The target is a DUF1638 domain-containing protein from Eubacteriales.

Target sequence: MKTVAIACRTIEDELKAVYDTLSEPFPMVWVESGLHNFPAQLKERIQQEIDQISGVENILLLFGYCGNSIEGLIAAQARLVVPKVEDCISLLLGGNQTRLAFSRETPAFYLTDGWLRYEKNIYWEYEQCLKKYGEAKSLRIFRAMFAHYSNLNFIDTGSYDLKSVMNKTAEWAGKLNLKQGIVPGTLRLITKAFKEEWDEDFLIVPPGVPLHINYEA

Starting binder sequence: MTRLEQIEAAKKIYEELIKQIGPEEVQPLLRVVEYWLEEEKKGELDEETLLQQLKILKTANEMFKEKHKNDPVVAGLYQQVIDIYQEMIKQLQ

Co-folded model of the target and the binder:
Amino acid sequence: MKTVAIACRTIEDELKAVYDTLSEPFPMVWVESGLHNFPAQLKERIQQEIDQISGVENILLLFGYCGNSIEGLIAAQARLVVPKVEDCISLLLGGNQTRLAFSRETPAFYLTDGWLRYEKNIYWEYEQCLKKYGEAKSLRIFRAMFAHYSNLNFIDTGSYDLKSVMNKTAEWAGKLNLKQGIVPGTLRLITKAFKEEWDEDFLIVPPGVPLHINYEA
Amino acid sequence: MTRLEQIEAAKKIYEELIKQIGPEEVQPLLRVVEYWLEEEKKGELDEETLLQQLKILKTANEMFKEKHKNDPVVAGLYQQVIDIYQEMIKQLQ
């Protein structure tokens, strides 16, 4: 066995869209989606999975840098391979430069269906807030949280039912004074990752060497 | 041109771009245009949202045009989409 991937369930739809087209896919290890807001917990969880993997040459980390959550990860017997993106949003947009350019045009909070599927996502938190504090206070809290955004933008990767997700969240977006929009999403980096076409878009770290993030602005 | 005709024109240009360079780069752009087309046919394409999306998509096409600056055919096709989006933006402002 040459390669094993560790990935977040948040981008499960996009990963499966590419993974299911491969004739000889390598194994996937899934990490729960609720950790993406907790960099230290995410790092610990990923390191635990790395430590349990043996007998492979490469461990592919399908995470962005995610607030330095991958800084210092180490595999004793395998290379670590990671896309050079700041987070999973940049991964699905096709790179950090594209994300920056889109942000200059529209201040937006980015989602896919995967961001909303499992507990402890931002929509789930809103519903818990409603149950605890009622609508008036919950709207004040969440409107303040989203005050600098104009849009709730869905990344259209072709991998999930876009209209269903937009319909499901339309009332919520309206209550938060956010316009729903879409942006073009790409599977390019995921495809290169699964085909082992690890060029300049990827950081490759030798066995026994701790991963060091070299930021690109 | 009507908005529907403008969206259909952009779609046709993306179909030609796919013939020139394959679908990998262009398909994401085409998907957005197909979404706009479907919503416009239903009379459900919100103009304020469309304006914001056009600015984003115009930027994406400008980035791809620059990427292909040494291929006049491909760069020209991206420029045709940029021109369509710029006219649509003008009409909505």

All structures and binding effects described here are computational predictions, and none was measured in an experiment.

The first trial made the swap V32I in the binder's second helix, and predicted affinity was much lower than for the starting design, which remained the reference. Val32 had rested against the target's Ile182 and Pro184. Isoleucine kept both and added Val183, but binder Arg31 lost its hydrogen bond to the backbone of target Gly185, and binder Pro28 came away from target Thr186. The extra carbon may have propped the helix off a surface that valine already fitted.

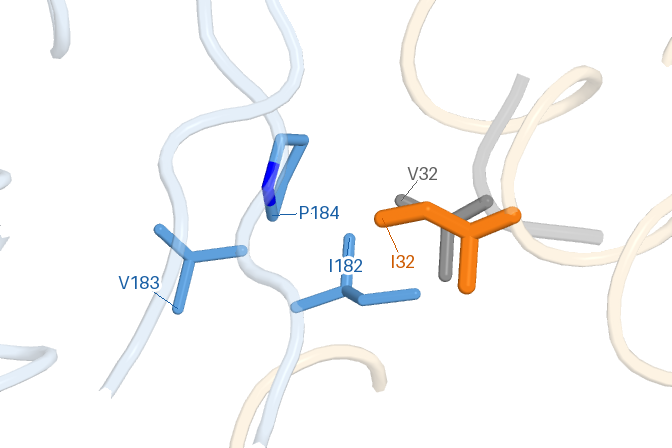
V32I beside target Ile182, Val183 and Pro184, with the old side chain in gray, the new one in orange and the target's residues in blue. Here and below, any dashes link polar atoms that lie close in one sampled model; the discussion ignores those that don't recur across predictions.

Q52A, in the third helix, also gave much lower predicted affinity. Gln52 had made a hydrogen bond to the target's Asn151, whereas alanine only grazed Asn151 and Thr106. Farther away, binder Glu24 lost contact with target Arg188. A methyl group has neither the reach nor the polar tip of glutamine, so the missing hydrogen bond was a likely cause.

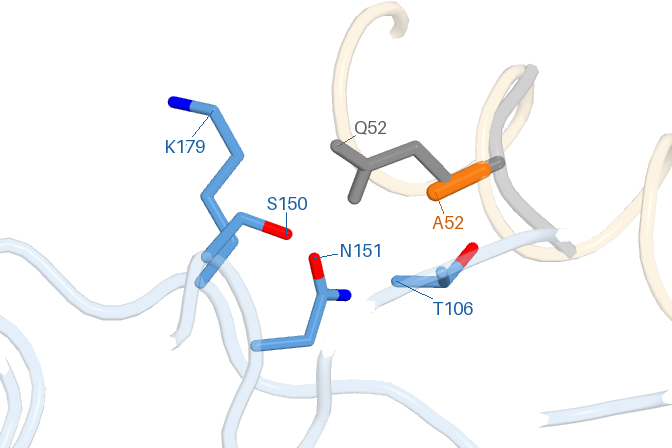
Q52A with target Thr106, Ser150, Asn151 and Lys179.

With V32R, predicted affinity was lower than the reference's. The binder took up a different pose, in which Arg32 lay against the target's His148 and formed hydrogen bonds to it and to the backbone of Ala144. A long, charged side chain probably could not fit where valine had met target Ile182 and Pro184. Together with the isoleucine result, this suggested little spare room at position 32.

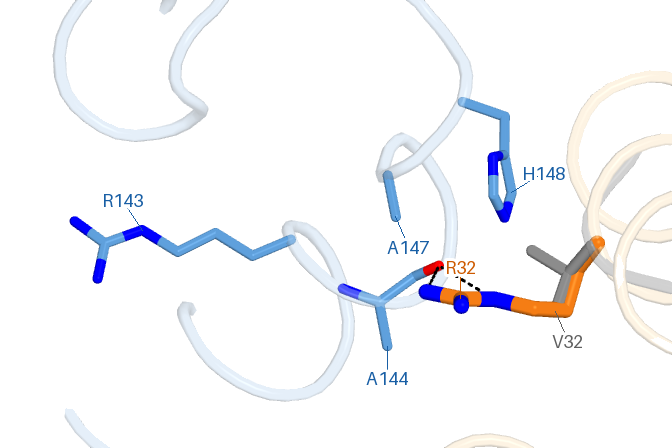
V32R with target Arg143, Ala144, Ala147 and His148, the old binder laid onto the new pose.

Predicted affinity was higher after T49V, in the third helix, and this variant became the reference. Thr49 had only skimmed the target strand from Lys179 to Gly181. Valine, similar in shape but with a methyl in place of the hydroxyl, settled against Lys179, and binder Ile56 gained contact with target Glu105. The nonpolar side chain may have sat more comfortably along the lysine's hydrocarbon stem in this design.

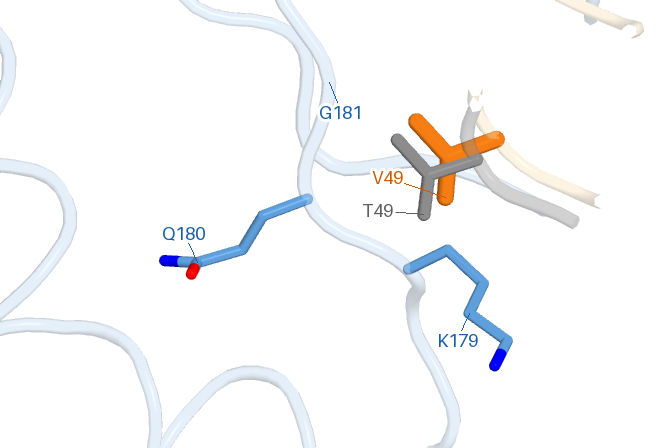
T49V next to target Lys179, Gln180 and Gly181.

The next trial added Q52F to the Val49 design, and predicted affinity came out far lower. The variant could not be placed reliably on the target, so there were no new contacts to interpret. Phenylalanine cannot reproduce glutamine's hydrogen bond to target Asn151, and its rigid ring may also have been too bulky for the site.

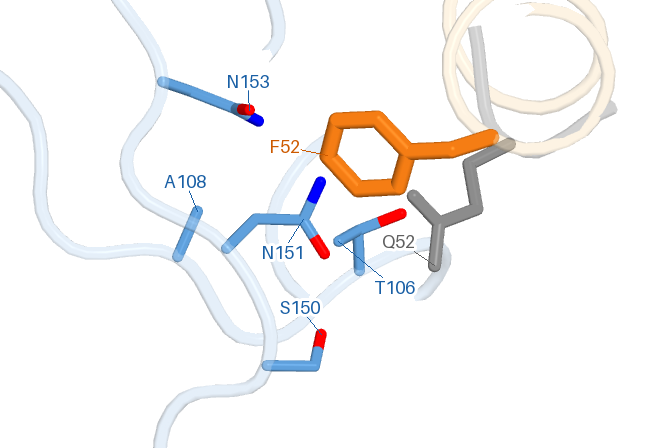
Q52F with target Thr106, Ala108, Ser150, Asn151 and Asn153, the variant laid onto the earlier design's pose.

Q53S, one residue along the third helix, led to much higher predicted affinity and was carried forward with T49V as the new reference. Gln53 had made only glancing contact with the target's Gly181 and Ile182. Serine nestled against Ile182 and formed a hydrogen bond to its backbone. In the second helix, binder Tyr35 gained contact with target Leu162 and Lys163, and binder Glu39 with Lys163.

These gains came despite the loss of salt bridges from binder Arg31 to target Asp156 and from binder Asp46 to target Lys179, and of Val49's contact with that lysine. The short serine probably let the helices seat more closely while placing a hydroxyl within reach of the strand's backbone.

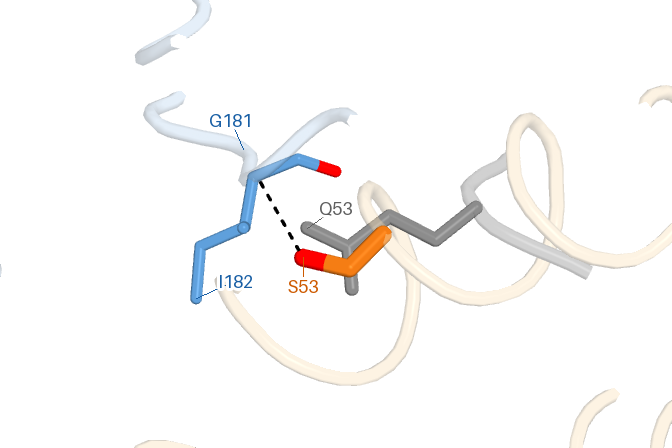
Q53S beside target Gly181 and Ile182.

For E48Y, also in the third helix, predicted affinity was far lower than that of the new reference. Glu48 had formed a salt bridge with the target's Lys179. With tyrosine there, the pose shifted and the ring merely brushed target Phe38, Lys120 and Glu125. Binder Tyr35 lost target Met166, and binder Val49 lost target Gln180. The charge pair may have helped to position the binder, although the ring's bulk could also have contributed.

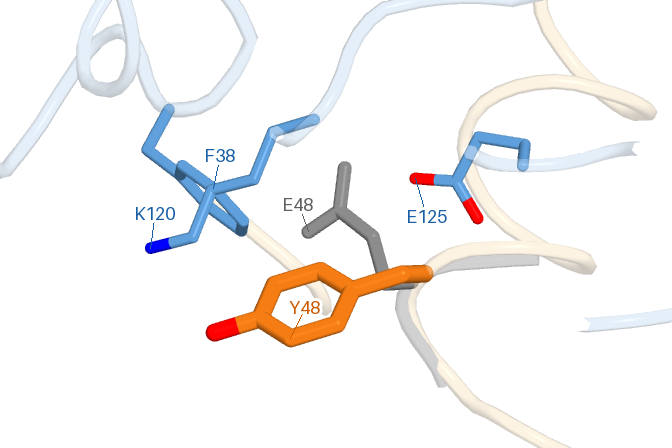
E48Y with target Phe38, Lys120 and Glu125, the old binder laid onto the new pose.

S53E left predicted affinity lower. Serine's close fit and backbone hydrogen bond at target Ile182 were gone, the binder adopted another pose, and Glu53 found no lasting partner. Glutamate restored roughly the length of the original glutamine and added a negative charge, both plausibly unwelcome so near the target's backbone.

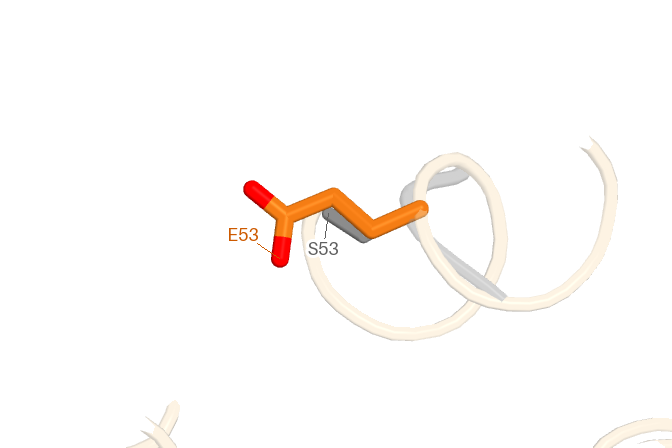
S53E with the old binder laid onto the new pose and no target residue close enough to be drawn.

Predicted affinity was about the same with V49S, so valine stayed. In the reference, Val49 now lay against target Gln180 and Ile182, while serine only skirted these residues, Gly181 and Met166. Binder Glu48 gained contact with target Lys179, and binder Tyr35 lost target Met166. The earlier benefit of valine therefore did not amount to a strict need for a nonpolar residue. With Ser53 present, position 49 may have mattered less.

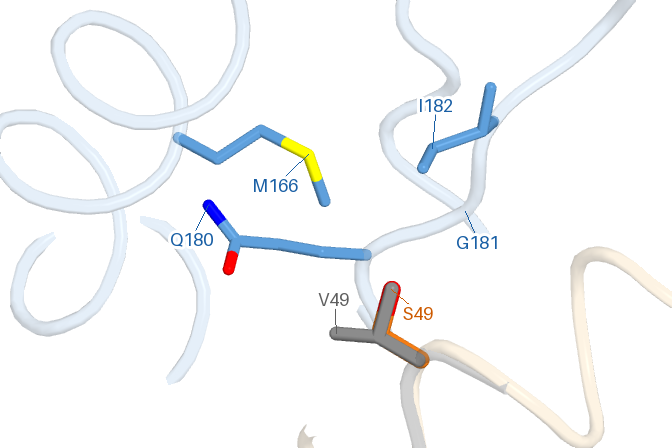
V49S among target Met166, Gln180, Gly181 and Ile182.

K42H, in the second helix, made no appreciable difference to predicted affinity and was not kept. Lys42 had sat near the target's Lys163, a pairing of like charges, and histidine made no persistent target contact. Binder Glu48 gained contact with target Lys179, and target Met166 met binder Val49 instead of Tyr35. Any repulsion between the lysines was probably weak, since such flexible side chains can turn away into water.

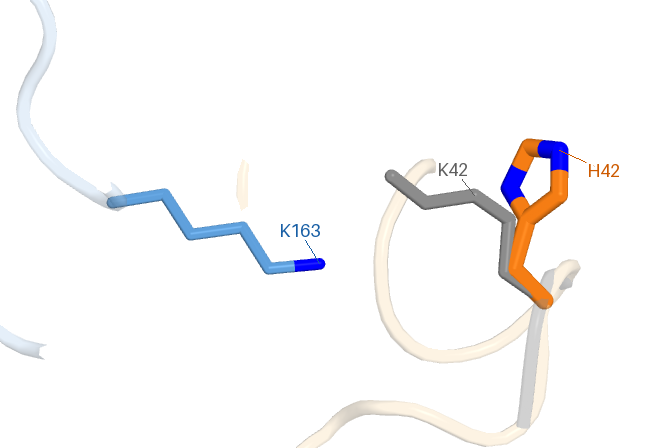
K42H near target Lys163.

After Y35F, predicted affinity was essentially unchanged, and the reference stood. Tyr35, in the second helix, had covered the target's Leu162, Lys163, Met166 and Ile182. Phenylalanine retained all but Met166, which binder Val49 picked up, and binder Glu48 again gained contact with target Lys179. The hydroxyl appeared dispensable, with the ring supplying the useful contact on this largely nonpolar patch.

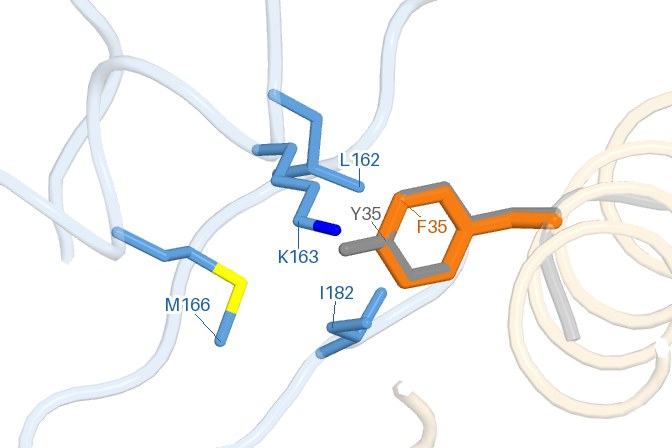
Y35F with target Leu162, Lys163, Met166 and Ile182.

M63R, farther along the third helix, likewise left predicted affinity about level and was set aside. Met63 had leaned on the target's Thr98 and Ala101. Arginine kept only Ala101, while binder Val32 gained contact with target Asp156. Tolerance of a charged replacement suggested a partly exposed position, where arginine's stem could stand in for methionine.

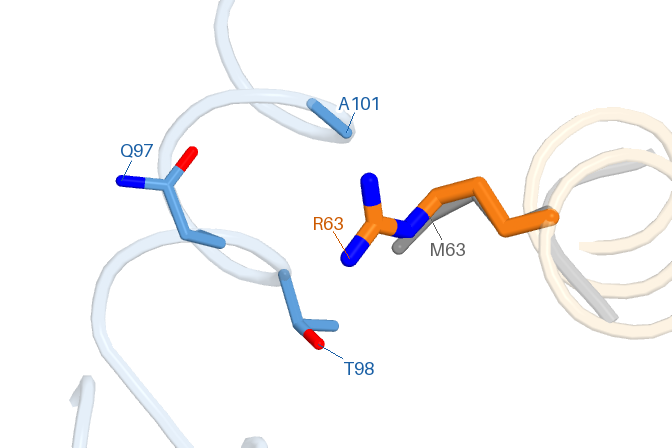
M63R beside target Gln97, Thr98 and Ala101.

The trial of L57I, in the same helix, returned a predicted affinity similar to the reference's, and leucine was retained. Leu57 had touched the target's Pro184, but isoleucine, which branches nearer the backbone, held no consistent contact. That loss seemed to cost little, perhaps because binder Leu29 and Val32 also lay against the proline.

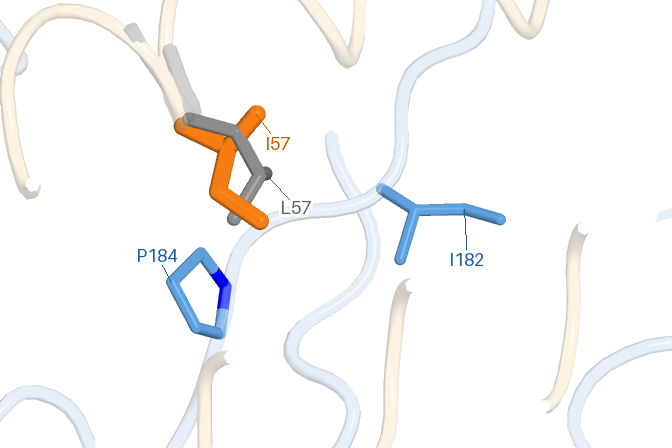
L57I near target Ile182 and Pro184.

Lower predicted affinity followed S53D. As with glutamate, the pose changed, the hydrogen bond to the backbone of target Ile182 disappeared, and the new side chain had no stable target contact. Aspartate is shorter than glutamate, so shortening an acidic residue was not enough. The site seemed to suit a small, neutral group that can donate a hydrogen bond, which a carboxylate cannot do.

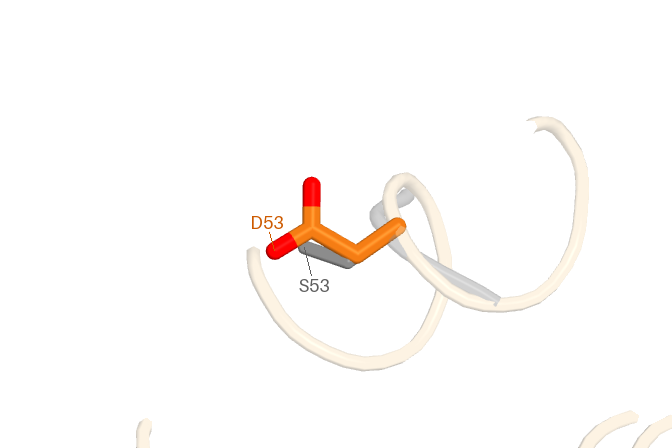
S53D with the old binder laid onto the new pose and no target residue near enough to be drawn.

E24L, in the loop before the second helix, produced much lower predicted affinity. Both glutamate and leucine lay against the target's Arg188, so the contacts did not explain the drop. A negative charge near the arginine may have been helpful, although no salt bridge was modelled there.

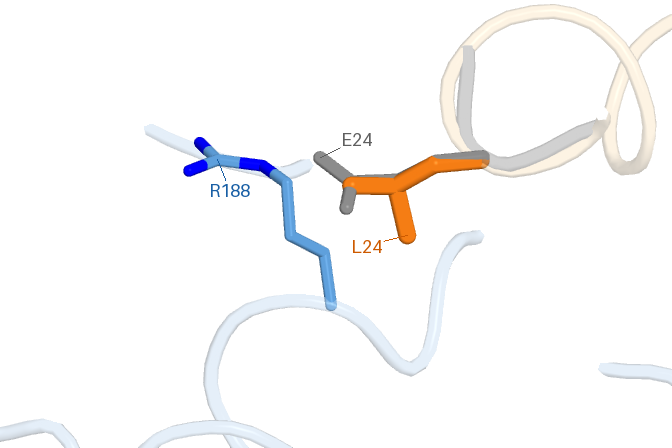
E24L next to target Arg188.

With Q52M, predicted affinity was lower. Methionine touched the target's Asn151 and Lys179, as glutamine did in the reference, but lacked the hydrogen bond to Asn151. Binder Glu48 gained contact with Lys179, and target Met166 passed from binder Tyr35 to Val49. Since a side chain of similar length fell short, as alanine and phenylalanine had, glutamine's amide was probably the important feature.

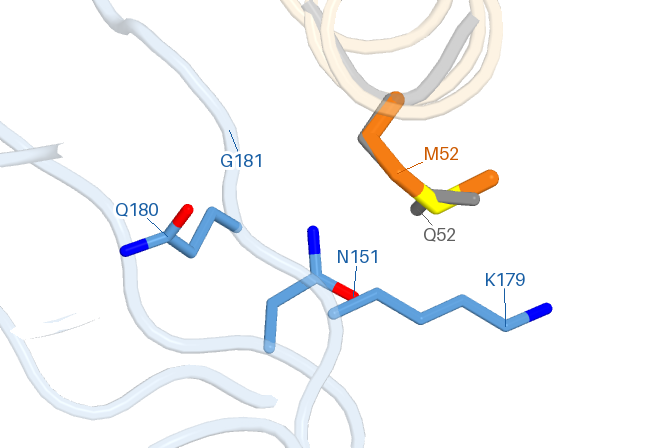
Q52M with target Asn151, Lys179, Gln180 and Gly181.

E39F, in the second helix, barely altered predicted affinity and was not adopted. Glu39 had formed a salt bridge with the target's Lys163, and phenylalanine still lay against that lysine without pairing its charge. Binder Glu44 exchanged its own salt bridge to Lys163 for a backbone hydrogen bond, binder Lys42 was no longer close to it, and target Met166 again met binder Val49 instead of Tyr35. The lysine appeared to accept several arrangements about equally well.

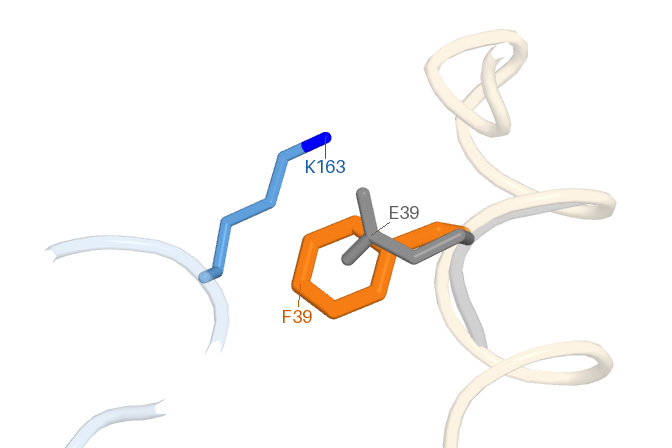
E39F beside target Lys163.

The best design overall carried T49V and Q53S. Its predicted affinity was much higher than that of the starting binder, and its interface was modelled with confidence.

Final binder sequence: MTRLEQIEAAKKIYEELIKQIGPEEVQPLLRVVEYWLEEEKKGELDEEVLLQSLKILKTANEMFKEKHKNDPVVAGLYQQVIDIYQEMIKQLQ

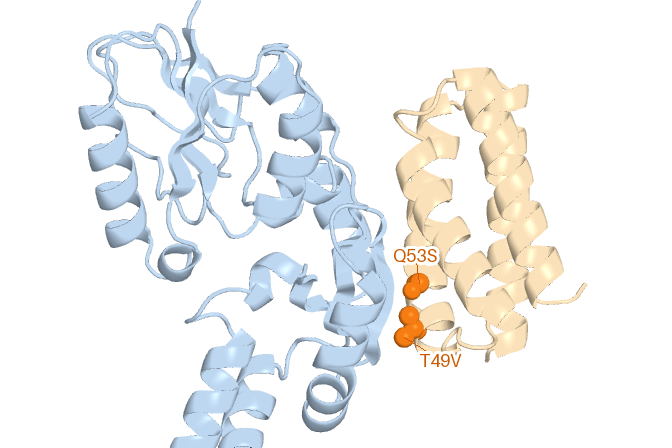
The whole final complex, with the target in pale blue, the binder in pale orange and the side chains that differ from the start as orange spheres.

Overall, the predictions favored a close fit of the binder's second and third helices along the target from Ile182 to Pro184, supported by well-placed polar groups. On the binder, they favored a small, neutral serine at 53 to hydrogen-bond with the backbone of target Ile182, a glutamine amide at 52 for target Asn151, and a compact valine at 32 against target Ile182 and Pro184. Glutamate was preferred at 48, opposite target Lys179, and at 24, beside target Arg188, though only one alternative was tried at each. Binder Arg31, hydrogen-bonded to the backbone of target Asp156 and Gly185, and binder Ile56 and Ala60, against target Phe102, also formed part of the modelled interface but were never varied.

There was more freedom elsewhere on the binder. Valine was favored over threonine at 49, with serine comparable once Ser53 was present. Either tyrosine or phenylalanine served at 35, and the swaps tried at 39, 42, 57 and 63 made little difference. The predictions argued against larger side chains at 32, long or acidic ones at 53, and nonpolar or aromatic replacements for Glu24, Glu48 and Gln52.